The surface that this antibody Fv covered on the plasmid stabilization system protein from Hyphomicrobiales centred on a tyrosine-bearing strand near the N terminus, with adjoining loops and helices. None of the designs was made or assayed, so all structures and binding effects are predictions.

Target sequence: MQQLPVYYLREALSDIENIFAYVLKQSQSAVVAIRFVERIYNRCEKIGNAPSGGVKRDDLAQGIRLVPFEKTAVILYRIENQTVQITNIFAGGRDYAAILRHKENDDPV

Starting design: VH: QVQLVQSGAEVRKPGASTKVSCKASGYTFTDYPMHWVRQAPGQGLEWMGIIYPSDGKTTYAQKLQGRVTMTRDTSTSTVYMELSSLRSEDTAVYYCARDLQNSDVITLEAAYWGQGTLVTVSS VL: QSVLTQPSSVSGTPGQRVTISCSGSSSIFLLYQMNWYQQLPGTAPKLLIYGNNFRASGVPDRFSGSKSGTSASLAISGLQSEDEADYYCAASDGILEIVVFGGGTKLTVL

Backbone model:
């Protein structure tokens, strides 16, 4: 079984940073927030072990796959150039379909 | 074939500035970030910063913030690192190094290295 | 004082398996990816391992990397005299867009 390296698009890292800030504020604990982000990174690493395992969601964006994370979030990724590329992480009931449609409409090219 | 060729060795006095160049060839210059890394004699590697040649965006090591400036010239496929207010502890070999992956993903993996440029700061 | 701690030296004999450790501080979401570099005397560094455990092009499979939490390890099996070099771990922090190097480990082949 071929393992692929896992990389992050800039927006995915911004999503992780926002999730960290939210958990820090809600828990009032850096330890809780750090451990939550660790679990996100660990789940992303597991995608690299079985890259074809995510649900295809070409309806959201061309080539996008999705895996759930802890029943409250979704991790979106694509497979490109023999790498897993994490594109977004949406949490807490966010309407990620609407968010993704808005961003595609804003692309000038 | 990726090739990074740096400018020659320099000797500077304390308080002066130095500007090291790194000319890239063998790939699309604007597609890949460029790191700068230095190594003082007998010491380990120290990351200085990264420049994205497409738009010139930079991120510098906090220790060097305010003294380092990285620029590029896309017409000559060349990046530059300028270090000001030189001190004796800035004596080092300065390397440019290209990232492994293109700029669409954040990898920060210094894969292809220039030959190094010795900058000596002495009074 | 490096955020990443490596032993200053490690030694082994030809054919032996050696490991080089790399331990990070508790600033943990900053260290999502560990890389390893080899530096032979008088030369520029060479990327050995990227993405925690992937070998760079041309690197023999007797070199392997692993990561657990904020700790990483480089293993060299079948040690050879040409493996005598300095070895650096590095962590990439994609949010801050920075790289941090460990202090380096000198490997001596006896």
């Amino acid at each position: 079984m071929q393992q692929l390296p896992v990389y992050y698009l800039r927006e995915a890292l911004s999503d992780i940073e926002n999730i960290f800030a939210y958990v820090l504020k809600q828990s009032q604990s850096a330890v809780v927030a750090i451990r939550f982000v660790e679990r996100i990174y660990n789940r992303c690493e597991k995608i690299g072990n079985a890259p074809s395992g995510g649900v295809k969601r070409d309806d959201l964006a061309q080539g996008i796959r999705l895996v759930p994370f802890e029943k409250t979030a979704v991790i979106l990724y694509r497979i490109e150039n023999q790498t897993v590329q994490i594109t977004n992480i949406f949490a807490g009931g966010r309407d990620y379909a609407a968010i993704l449609r808005h961003k595609e409409n804003d692309d000038p090219v | 074939q990726v090739q990074l060729v740096q400018s020659g060795a320099e000797v500077r006095k304390p308080g002066a500035s130095t500007k090291v160049s790194c000319k890239a060839s063998g790939y699309t210059f604007t597609d890949y970030p460029m790191h700068w890394v230095r190594q003082a004699p007998g010491q380990g590697l120290e990351w200085m910063g990264i420049i994205y040649p497409s738009d010139g965006k930079t991120t510098y090591a906090q220790k060097l913030q305010g003294r380092v400036t990285m620029t590029r010239d896309t017409s000559t496929s060349t990046v530059y690192m300028e270090l000001s207010s030189l001190r004796s502890e800035d004596t080092a070999v300065y390397y440019c190094a290209r990232d492994l992956q293109n700029s669409d993903v954040i990898t920060l993996e210094a894969a292809y290295w220039g030959q190094g440029t010795l900058v000596t700061v002495s009074s | 004082q490096s955020v990443l701690t490596q032993p200053s030296s490690v030694s082994g004999t030809p054919g032996q398996r050696v490991t080089i450790s790399c331990s990070g501080s508790s600033s943990i979401f900053l260290l999502y990816q560990m890389n390893w570099y080899q530096q032979l005397p008088g030369t520029a560094p060479k990327l050995l391992i990227y993405g925690n455990n992937f070998r760079a092009s041309g690197v023999p499979d007797r070199f392997s990397g692993s990561k657990s939490g904020t700790s990483a390890s480089l293993a060299i099996s079948g040690l050879q005299s040409e493996d005598e070099a300095d070895y650096y771990c590095a962590a990439s922090d994609g949010i801050l867009e920075i790289v941090v190097f460990g202090g380096g480990t000198k490997l001596t082949v006896l």

Numbering is sequential along each chain. Binder residues are marked VH or VL, and unmarked residues belong to the target.

## Mutant 1

VH E109D + VL F54W shortened a glutamate hydrogen-bonded to Y7 and enlarged a ring lying against Q3, L4 and P5. The mutant came out far behind the starting design in the prediction. It could not be placed reliably on the target; possibly aspartate fell short of Y7.

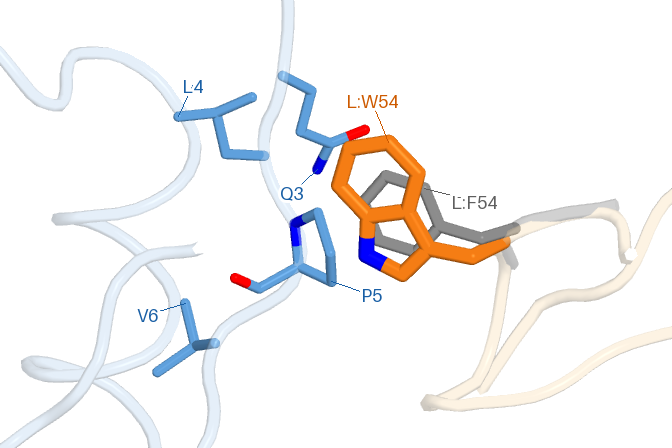
VL F54W is overlaid on the earlier pose beside Q3, L4, P5 and V6, with the old side chain gray, the new orange and target residues blue. Only one of the repeated predictions is pictured each time, with dashes for its possible hydrogen bonds; a bond that most other predictions lack is treated as absent in the text.

## Mutant 2

VH V105F + VL I28N replaced a valine resting on Y7 and Q85 and an isoleucine that grazed E38. Predicted binding was much weaker than for the starting design. No dependable pose emerged, so crowding by the phenyl ring was only a possibility.

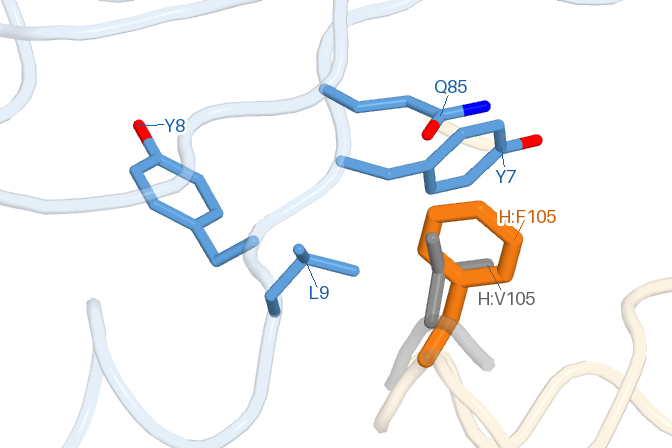
VH V105F is shown with Y7, Y8, L9 and Q85.

## Mutant 3

VH P33Y + VH T107S changed a proline without steady target contact and a threonine touching Y7. The pair was predicted to strengthen binding, giving a new best design so far. Serine kept the Y7 contact, while tyrosine reached R10 with a hydrogen bond. That bond plausibly explained the gain, although neither mutation was tried alone.

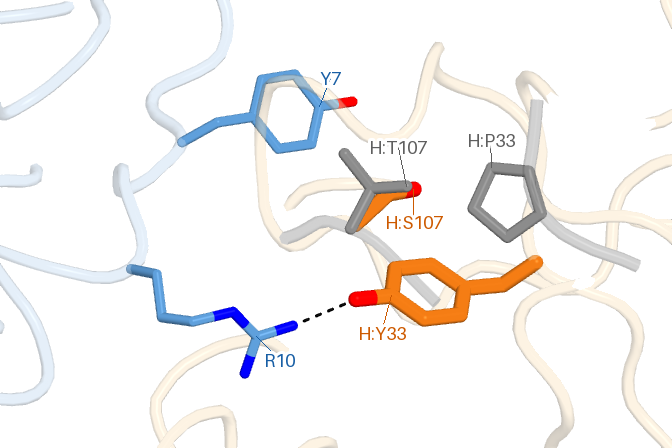
VH T107S and VH P33Y appear with Y7 and R10.

## Mutant 4

VH I106V + VL F54W was applied to mutant 3. The isoleucine had lain against R10 and L13, with a main-chain hydrogen bond to Y8, and the phenylalanine had covered Q3, L4 and P5. The result came out ahead in the prediction, and both mutations were kept.

Both new residues retained those contacts. VL I28 gained I34 and VL L30 gained I34 and R35, while VL Y50 left P5 and VL Q33 lost a hydrogen bond to the V6 backbone. The binder may have settled more closely against the helix. Tolerance of tryptophan here also cast suspicion on VH E109D in mutant 1.

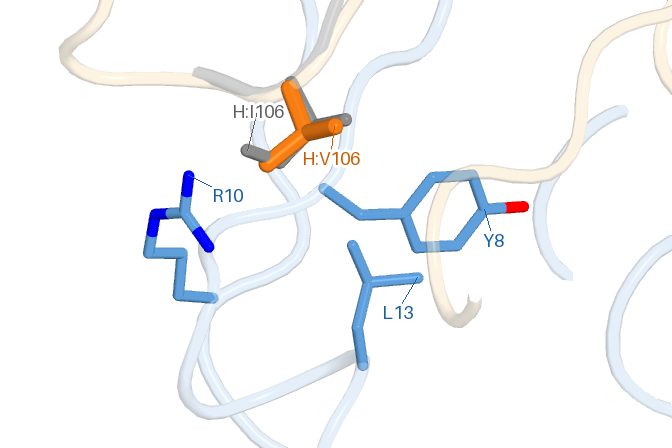
VH I106V is drawn with Y8, R10 and L13.

## Mutant 5

VH D99S + VL N53K altered two residues that had no steady target contact in mutant 4. This mutant was predicted to bind more tightly and became the best design so far. The serine stayed out of contact, the lysine brushed N49, and VL Y50 came to rest on Y7. These contacts did not clearly explain the gain.

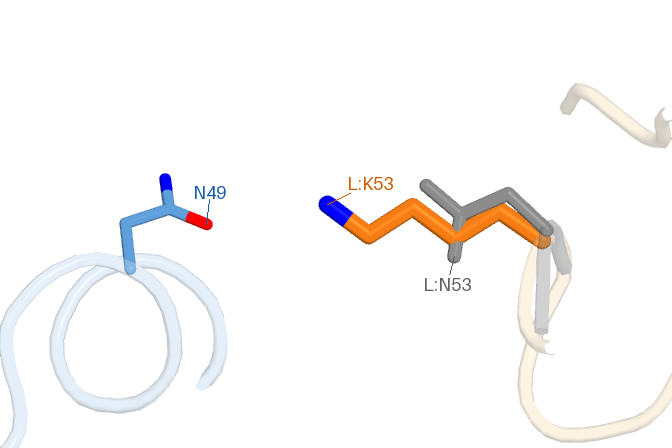
VL N53K is shown with N49.

## Mutant 6

VH D104I + VL K53S removed a negative charge close to E80 and the lysine beside N49. Predicted binding was essentially unchanged, and mutant 5 was retained. Isoleucine only skimmed L9, R78 and Q85, and serine made no steady contact. Any relief of charge repulsion may have been small or offset.

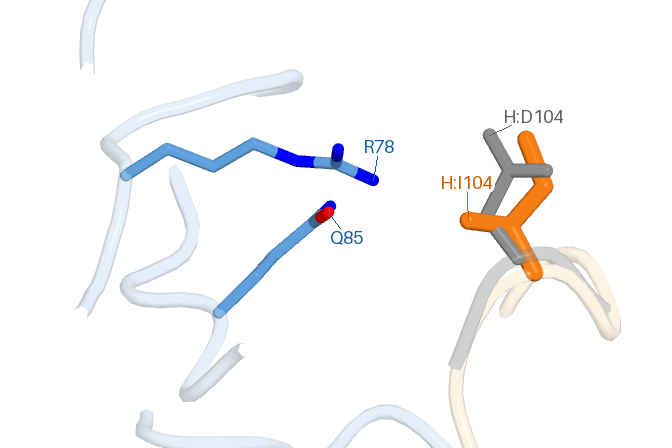
VH D104I appears with R78 and Q85.

## Mutant 7

VH V105W + VL Y50W enlarged a valine nestled against Y7, Y8 and Q85 and a framework tyrosine touching P5 and Y7. The prediction put it far behind mutant 5, with no trustworthy pose. As in mutant 2, an aromatic ring at VH 105 may have lacked room, though each case included another mutation.

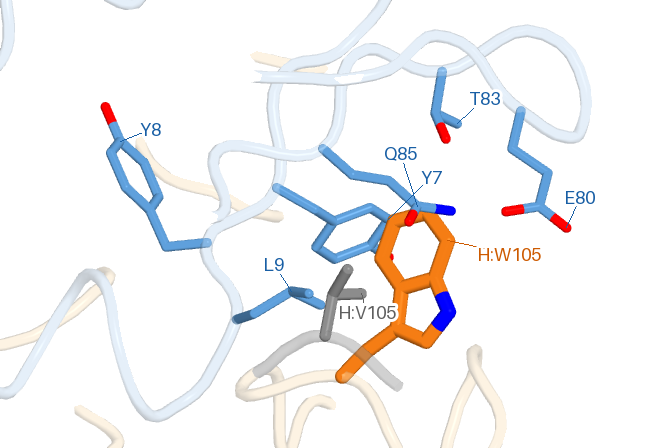
VH V105W is shown among Y7, Y8, L9, E80, T83 and Q85.

## Mutant 8

VH V106G + VL L30K removed the side chain against R10 and L13 and replaced a leucine lying on I34, R35 and E38. Together they were expected to hurt binding greatly relative to mutant 5. Glycine preserved the backbone bond to Y8 but lost the packing, and VH V105 left Q85. Lysine still touched I34 and E38 but brought positive charge near R35. Lost nonpolar contact and repulsion probably both contributed.

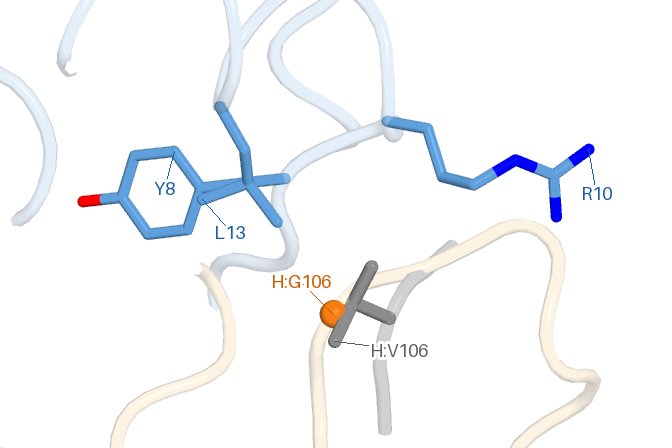
VH V106G is drawn with Y8, R10 and L13.

## Mutant 9

VH S107W + VL I28L exchanged the serine against Y7 and the isoleucine against I34. It was predicted to bind far more weakly than mutant 5. Tryptophan touched Y7 and T83 and leucine moved to V37, but VH Q101 lost its hydrogen bond to Y7. The bulky indole may have disturbed the polar contacts around that tyrosine.

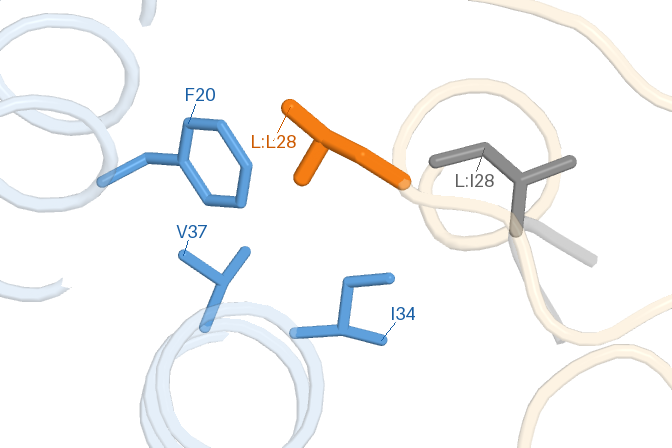
VL I28L appears with F20, I34 and V37.

## Mutant 10

VL Y50D + VL K53G took away the ring on P5 and Y7 and the lysine grazing N49. The mutant fell behind mutant 5 in the prediction. Aspartate scarcely reached Y7, glycine made no steady contact, and VL L31 lost E38 and Y41. New contacts from VL F29 to F20 and from VL N52 to P5 and V6 apparently did not repay the lost packing.

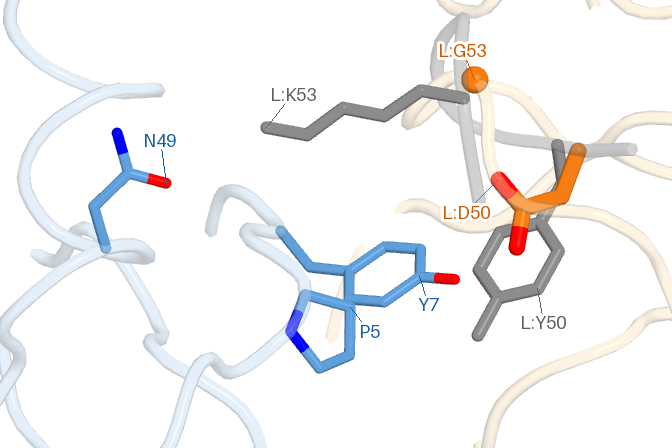
VL Y50D and VL K53G are shown with P5, Y7 and N49.

## Mutant 11

VH E109M + VL L30F replaced the glutamate bonded to Y7 and the leucine on I34, R35 and E38. Compared with mutant 5, this was predicted to weaken binding sharply. Methionine, a poor hydrogen-bond acceptor, hardly met Y7. Phenylalanine lay against F20 and I34, and VL L31 lost E38. Either the missing bond or the rearranged helix contacts could have been responsible.

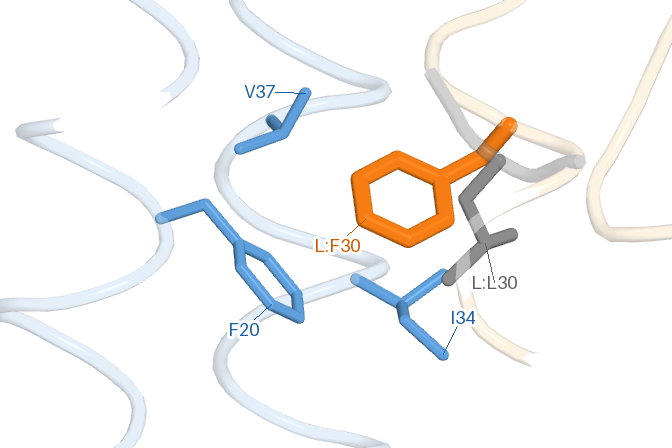
VL L30F is shown with F20, I34 and V37, the old binder overlaid on the new pose.

## Mutant 12

VH Y33L + VH E109K changed residues hydrogen-bonded to R10 and Y7, respectively. Expected binding dropped far below that of mutant 5. Leucine had no steady contact, lysine only grazed Y7, and the salt bridge from VL E97 to R10 disappeared, as did some packing on Y8 and L13. Losing polar partners at two sites was the likely cost.

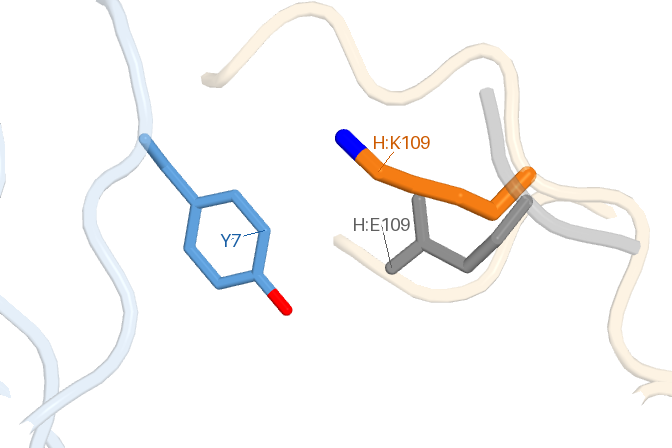
VH E109K is drawn with Y7.

## Mutant 13

VH E109N + VL Y50L altered two neighbours of Y7: the hydrogen-bonding glutamate and the tyrosine that also touched P5. This pair came out far behind mutant 5 in the prediction. Both replacements made only glancing contact with Y7, suggesting that the shorter side chains could not hold it.

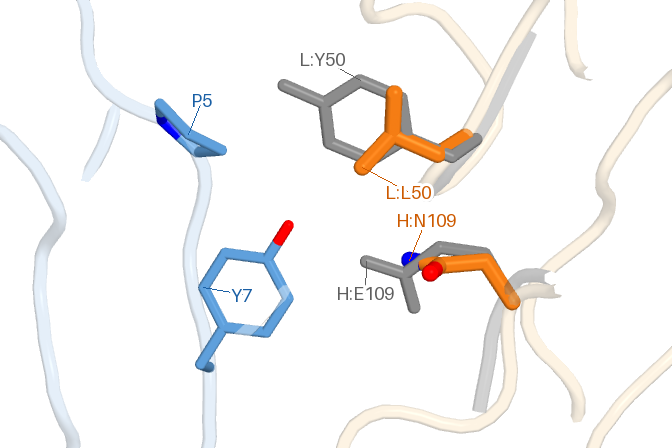
VL Y50L and VH E109N appear with P5 and Y7.

## Mutant 14

VH E109R + VL W54L reversed the charge of the glutamate bonded to Y7 and removed the ring over Q3, L4 and P5. Much weaker binding than for mutant 5 was predicted. Without a reliable pose the cause remained open, although the result matched every other replacement of VH E109.

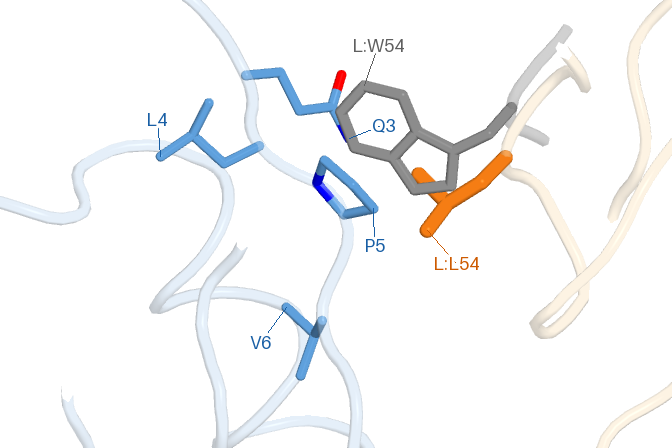
VL W54L is shown with Q3, L4, P5 and V6.

## Mutant 15

VH S107T + VL W54F restored two starting residues, where serine had touched Y7 and tryptophan had covered Q3, L4 and P5. The reversal was expected to hurt binding relative to mutant 5. Those contacts persisted and VL K53 gained a hydrogen bond to Q3, but VL Y50 lost Y7 and VL L31 lost E38. Serine, tryptophan or both seemed to support packing elsewhere.

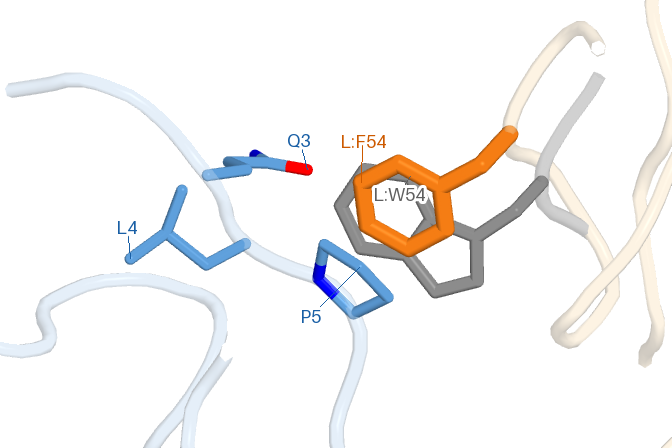
VL W54F is drawn with Q3, L4 and P5.

## The resulting interface

Mutant 5 was the best design overall and came out far ahead of the start in the prediction. It carried VH P33Y + VH D99S + VH I106V + VH T107S + VL N53K + VL F54W.

Final design: VH: QVQLVQSGAEVRKPGASTKVSCKASGYTFTDYYMHWVRQAPGQGLEWMGIIYPSDGKTTYAQKLQGRVTMTRDTSTSTVYMELSSLRSEDTAVYYCARSLQNSDVVSLEAAYWGQGTLVTVSS VL: QSVLTQPSSVSGTPGQRVTISCSGSSSIFLLYQMNWYQQLPGTAPKLLIYGNKWRASGVPDRFSGSKSGTSASLAISGLQSEDEADYYCAASDGILEIVVFGGGTKLTVL

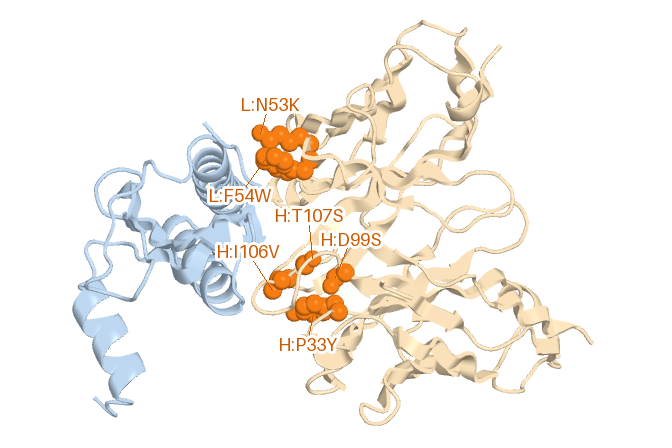
The final complex shows the target in pale blue and the binder in pale orange, with side chains that differ from the start as orange spheres.

Because mutations came in pairs, preferences at single positions remained inferences. The predictions favored enclosing Y7, with hydrogen bonds from VH E109 and VH Q101 and packing from a compact VH V105, a small VH S107 and an aromatic VL Y50. Beside it, VH V106 paired with the Y8 backbone and offered a branched nonpolar side chain to R10 and L13, while VH Y33 and VL E97 gave R10 polar partners. The N-terminal loop suited the broad ring of VL W54, and the helices suited aliphatic VL I28, VL L30, VL L31 and VL I95.

The predictions disfavored designs that replaced VH E109, even with aspartate, put large rings at VH 105 or VH 107, exchanged VL Y50, or combined glycine at VH 106 with a positive charge near R35.